# Mutating a minibinder against a Bacteroidota PIN domain protein

The target is a predicted nucleic acid-binding protein from Bacteroidota that contains a PIN domain.

Target sequence: MSLTGSREYSIVITDTSCFITLDKIGAFDVLRKAFSHIATTPEIQEEFGSELPEWIEIRPVQDHTLKEVFKETVDAGEASAIALAMETSNAVLIIDDLKGRKLASKMALSFMGTLSLLVKAKEYGVIPSIKPYIEKIQATNFRIAPSLVDLVLERTGEK

Starting binder sequence: MSDEVISKEELRRLLREYIDPEEALLVAFDIAALLGIFDAEKFLKQLDEVMKEFYEMIGAEAEYQEFLRSEEEIRRLKEAYERQQ

All structures and outcomes here are computed predictions, and none has been confirmed by experiment.

## Mutant 1: L14->A and E73->S

Binder L14, in helix 1, only grazes target S147, and binder E73, in helix 4, grazes target T73.

The mutant ranks far worse, so the starting sequence remains the working design. No reliable binding pose emerges, which such faint contacts do not explain. One possibility is that L14 supports the binder's own fold.

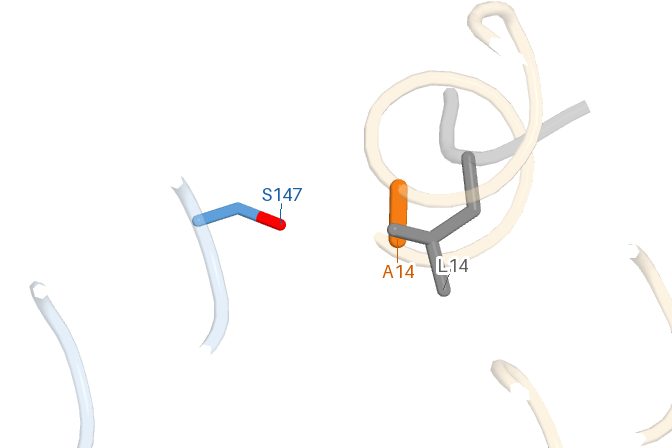
L14->A laid onto the earlier design's pose near target S147, with the old side chain gray, the new one orange and the target blue. Only one of the repeated predictions is pictured each time, with dashes for its possible hydrogen bonds; some don't hold up in repeat predictions, and the text doesn't count them.

## Mutant 2: L34->I and F38->K

In binder helix 2, L34 rests against target S116, V119 and V152. The binder's loop residue F38 has no lasting contact with the target.

Predicted affinity increases, and both mutations enter the working design. I34 lies against target L151, V152 and R155, with a backbone hydrogen bond to R155, while K38 reaches target M1. Isoleucine's branching may suit this largely nonpolar patch, though either mutation could account for the gain.

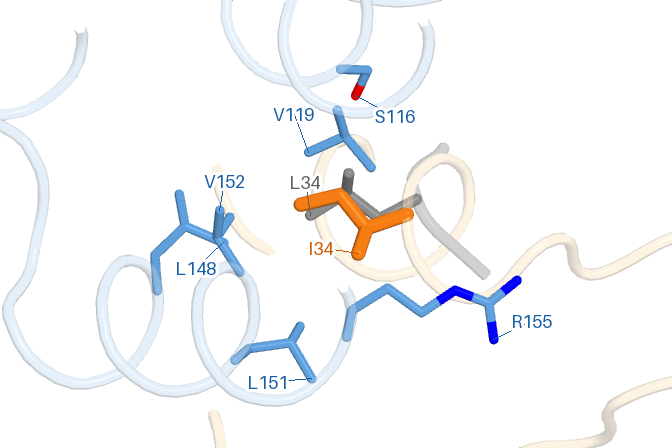
L34->I among target S116, V119, L148, L151, V152 and R155.

## Mutant 3: L35->D

The next binder residue, L35, makes only glancing contact with target L151 and R155.

This mutant ranks worse and is set aside, even though D35 forms a salt bridge with target R155. An exposed ion pair may not repay the cost of placing aspartate, a poor helix former, in a helix beside nonpolar residues.

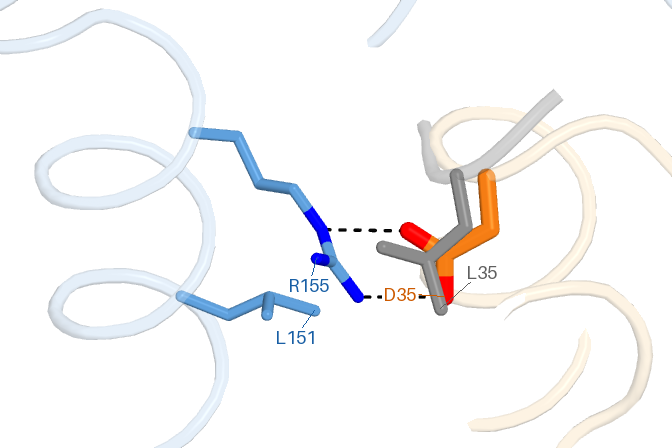
L35->D beside target L151 and R155.

## Mutant 4: L25->E and L44->Y

Binder L25, in helix 2, leans on target L98. In helix 3, binder L44 just brushes target S105.

The pair ranks better and is carried forward. E25 keeps the contact with target L98 and adds a salt bridge to K102, while Y44 sits more fully against target S105. Glutamate plausibly works because its carbon stem covers the leucine while its charged tip meets the lysine, but its share of the gain is not isolated.

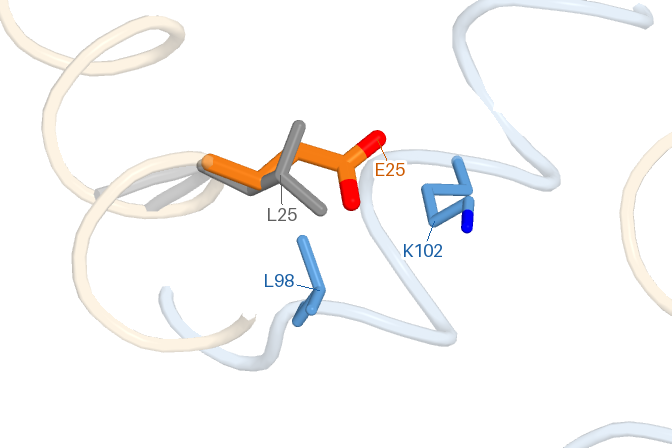
L25->E with target L98 and K102.

## Mutant 5: D30->Y

D30, in binder helix 2, forms a salt bridge with target R101 and touches target L148.

Predicted affinity decreases sharply, and D30 stays. The mutant cannot be placed on the target with confidence. Tyrosine removes the negative charge and adds a bulky ring, and either could disrupt the fit around target R101.

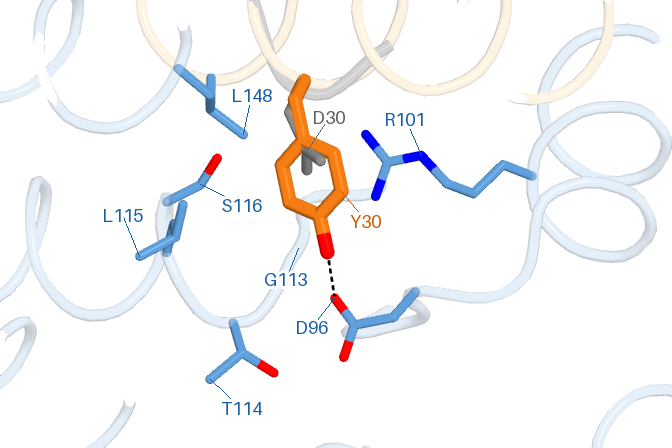
D30->Y amid target residues including D96, R101, S116 and L148.

## Mutant 6: E22->R and E73->M

Binder E22, in helix 2, lies against target L98, while binder E73 skims target T73.

The result ranks worse, leaving the working design unchanged. R22 and M73 make much the same contacts as before, so these do not explain the loss. Both mutations make the binder more positive, which may be unfavorable near target R101, K102 and K106.

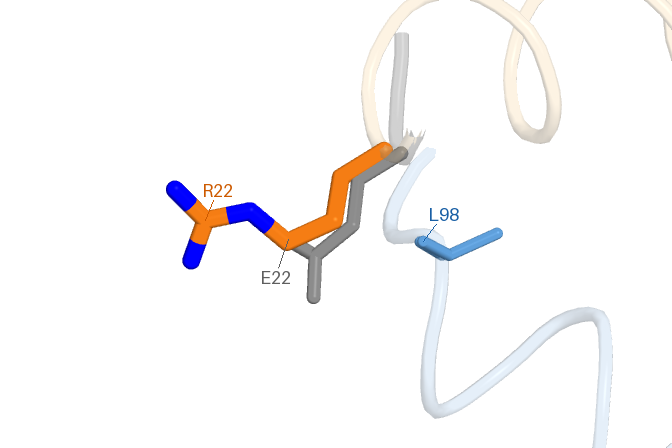
E22->R next to target L98.

## Mutant 7: M1->K and D30->Q

The binder's first residue, M1, has no stable partner on the target. Binder D30 pairs with target R101 and contacts L148.

This mutant ranks far worse and is dropped, with no dependable pose predicted. Glutamine is polar and smaller than tyrosine, so the lost charge is the simplest explanation for both results at position 30. A contribution from M1->K cannot be excluded.

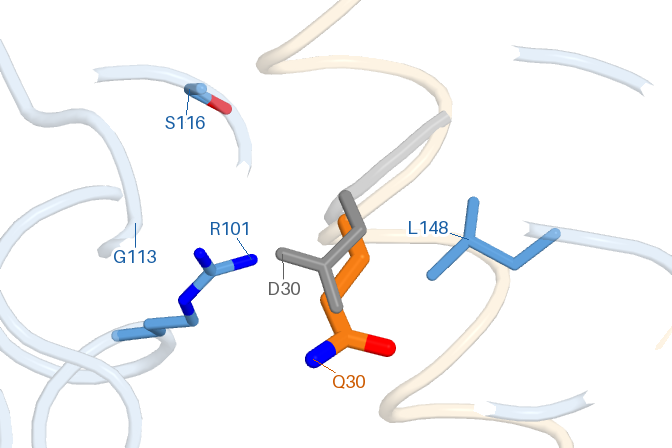
D30->Q with target R101, G113, S116 and L148.

## Mutant 8: L26->H and K78->D

In helix 2, binder L26 contacts target L98 and R101, with a backbone hydrogen bond to R101. Binder K78, in helix 4, rests on target M107.

A large decrease in predicted affinity follows, and neither mutation is kept. H26 retains the backbone bond and adds a hydrogen bond to the backbone of target D96, while D78 still meets target M107. The contacts give no clear cause; the rigid ring may fit awkwardly, or aspartate may weaken helix 4.

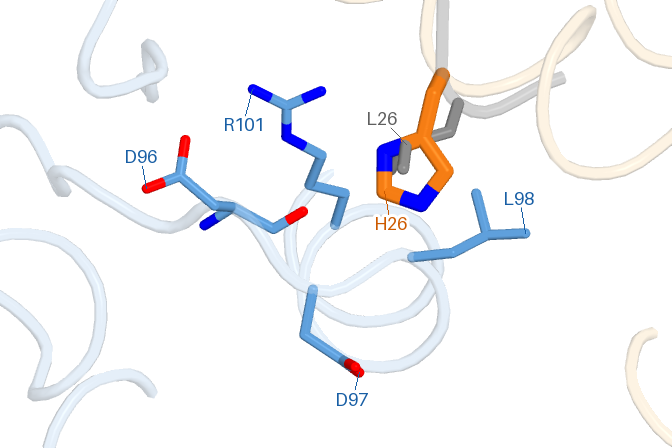
L26->H beside target D96, D97, L98 and R101.

## Mutant 9: F29->G and Y44->L

F29, in binder helix 2, nestles among target L98, R101, K102 and F111. Binder Y44 lies against target S105.

The mutant ranks far worse, so both aromatic residues stay. Neither G29 nor L44 holds a steady contact, and the binder shifts, losing the hydrogen bond from its Y18 to target S147. Glycine probably leaves a cavity and loosens the helix, although losing the tyrosine may also matter.

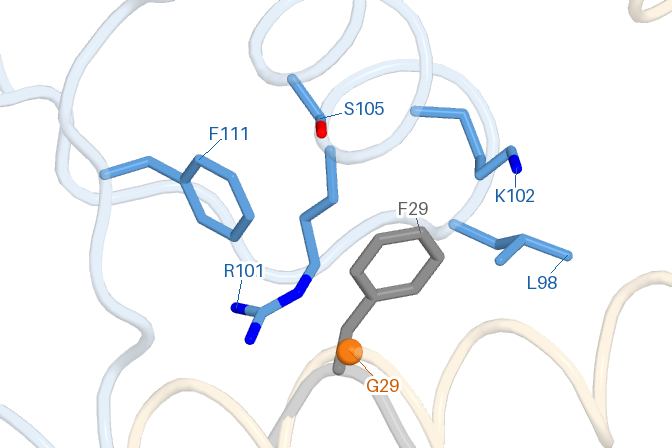
F29->G among target L98, R101, K102, S105 and F111.

## Mutant 10: F29->L

Here binder F29 changes alone, putting leucine where the ring meets target L98, R101, K102 and F111.

Predicted affinity decreases steeply, and the working design keeps F29. Of those target residues, L29 reaches only F111. The backbone hydrogen bond between binder L26 and target R101 also disappears. Being hydrophobic is apparently not enough: the site seems to need the reach and flat face of a ring.

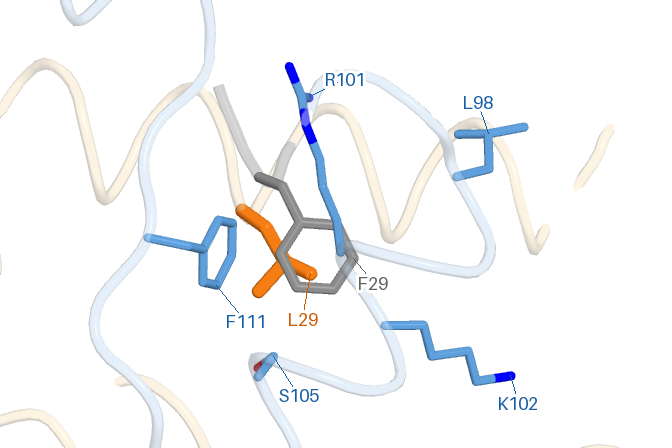
F29->L with target L98, R101, K102, S105 and F111.

## Mutant 11: E17->K and F67->I

The binder's loop residue E17 hydrogen-bonds to target S147, including its backbone. Binder F67, in helix 4, lightly touches target K102.

This combination ranks better and becomes the working design. K17 only grazes target S147, and I67 remains marginal at target K102, so local contacts do not explain the gain. Elsewhere, binder V27 meets target L148 and binder Y44 hydrogen-bonds to the backbone of target L109, while some packing on target K102 is lost. The interface may settle differently through either mutation.

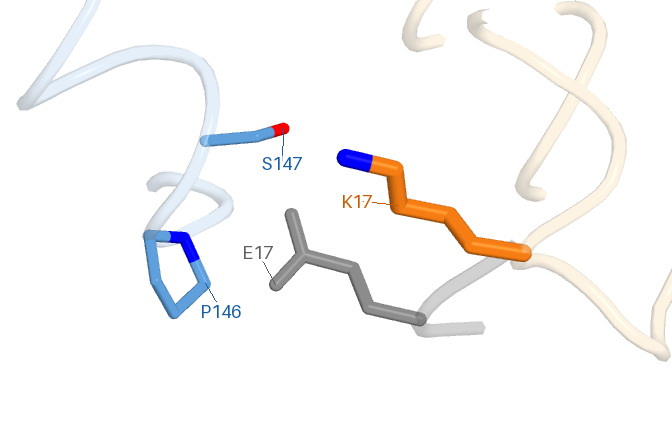
E17->K near target P146 and S147.

## Mutant 12: L26->N

Binder L26 now sits against target D97, L98 and R101, keeping its backbone hydrogen bond to R101.

Predicted affinity increases, and N26 is adopted. It preserves the backbone bond and adds hydrogen bonds to target R101 and the backbone of target D96. A compact amide can both donate and accept hydrogen bonds, which likely suits this polar spot. Histidine in mutant 8 also reaches D96 but lacks the added bond to R101.

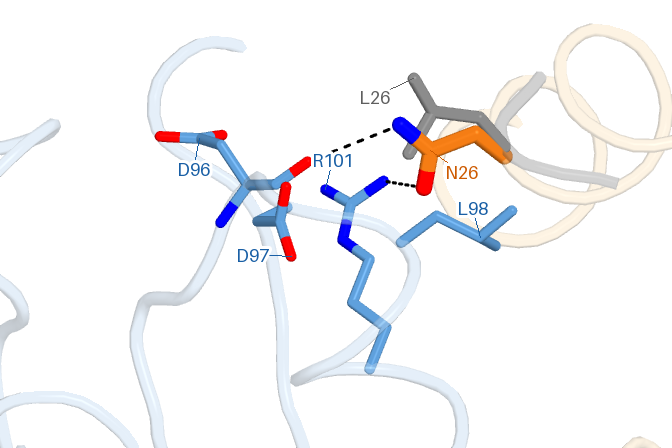
L26->N with target D96, D97, L98 and R101.

## Mutant 13: N26->L and Y44->L

Both binder positions return to their starting leucines. N26 hydrogen-bonds to target D96 and R101, while Y44 contacts target S105 and F111 and bonds to the backbone of L109.

The reversion ranks worse and is discarded. L26 keeps its backbone bond to target R101 and L44 touches target S105, but neither side chain can form hydrogen bonds. That probably explains the decrease, in line with mutant 12, although the cost at position 44 is not separated out.

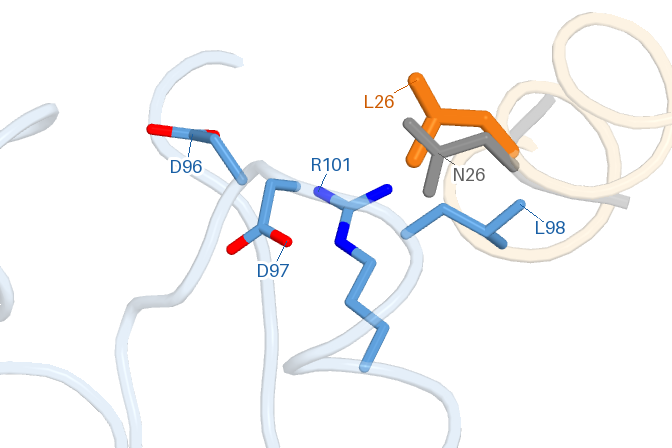
N26->L beside target D96, D97, L98 and R101.

## Mutant 14: Y44->T and Y81->F

Binder Y44 spans target S105, F111 and the backbone of L109. In helix 4, binder Y81 rests on target L66 and M86.

Predicted affinity decreases, so both tyrosines remain. F81 keeps the same partners, whereas T44 loses the hydrogen bond and only skims target S105 and K106. Threonine's short reach is therefore the likelier cause, though the paired mutations leave this uncertain.

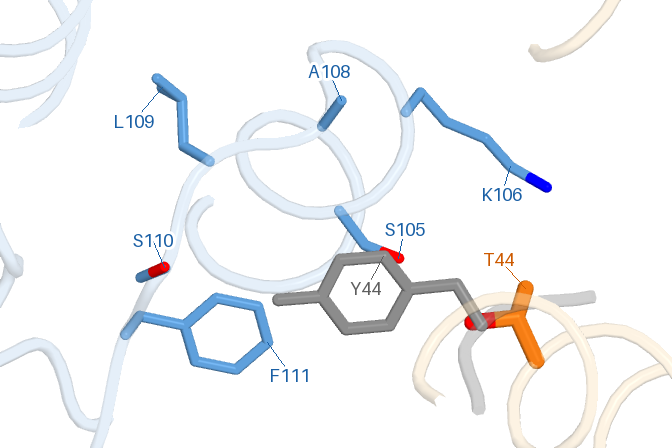
Y44->T near target S105, K106, A108, L109, S110 and F111.

## Mutant 15: I34->E

Binder I34 is surrounded by target S116, V119, L151, V152 and R155, and has a backbone hydrogen bond to R155.

With glutamate the design ranks far worse, and I34 is retained. E34 gains a hydrogen bond to target S116 but stops packing against L151 and R155. That bond probably cannot offset the cost of burying a charge between valines.

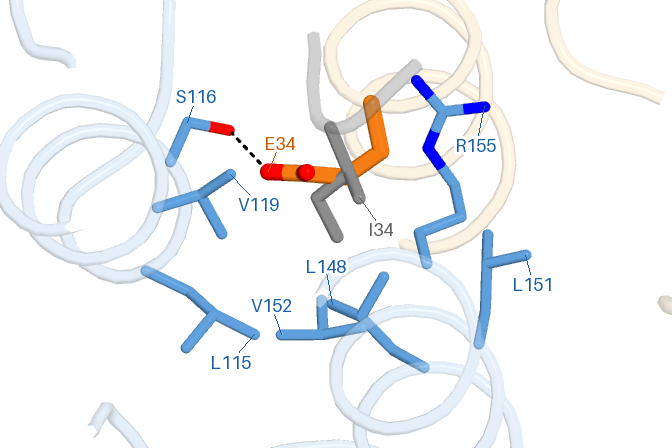
I34->E among target residues including S116, V119, L151, V152 and R155.

## Mutant 16: E25->F and E71->R

Binder E25 touches target L98 and forms a salt bridge with K102. Binder E71, in helix 4, pairs with target K102 and K106.

Predicted affinity decreases greatly, and neither mutation is taken up. F25 scarcely reaches target L98, while R71 lies against the like-charged target K106. Losing the salt bridges to these lysines is the likely reason, with each mutation's share unknown.

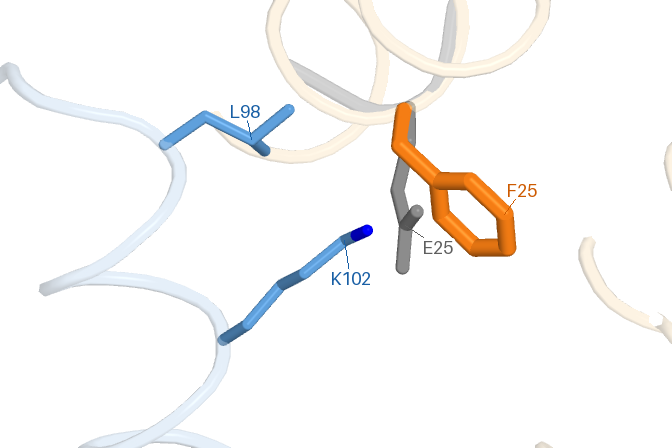
E25->F beside target L98 and K102.

## The final design

The best design is mutant 12, which ranks far better than the start and has a confidently predicted interface. It carries E17->K, L25->E, L26->N, L34->I, F38->K, L44->Y and F67->I.

Final binder sequence: MSDEVISKEELRRLLRKYIDPEEAENVAFDIAAILGIKDAEKFYKQLDEVMKEFYEMIGAEAEYQEILRSEEEIRRLKEAYERQQ

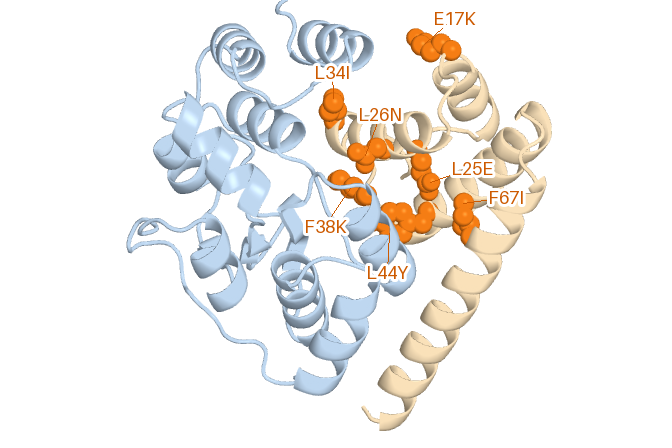
The final complex, with the target pale blue, the binder pale orange and side chains that differ from the start as orange spheres.

## What this target wants from a binder

The predictions favor an interface centered on binder helix 2. Target R101 is best met by a small amide at binder position 26, an aromatic ring at 29 and a negative charge at 30. Position 34 favors a branched hydrophobic residue against target V119, L151 and V152.

Around this core, the favored design has glutamates at 25 and 71 facing target K102 and K106, and a tyrosine at 44 reaching the backbone of target L109, though these preferences come from paired mutations. Binder I74, L77 and Y81 cover a nonpolar surface that includes target L66, V69, M86 and L103, but their importance is not tested separately.

The predictions argue against shrinking binder F29, neutralizing D30, placing an acid at 34 or 35, or removing the acids that face the target's lysines. A new hydrogen bond or salt bridge does not by itself raise predicted affinity; it appears most useful when the side chain also preserves the surrounding packing.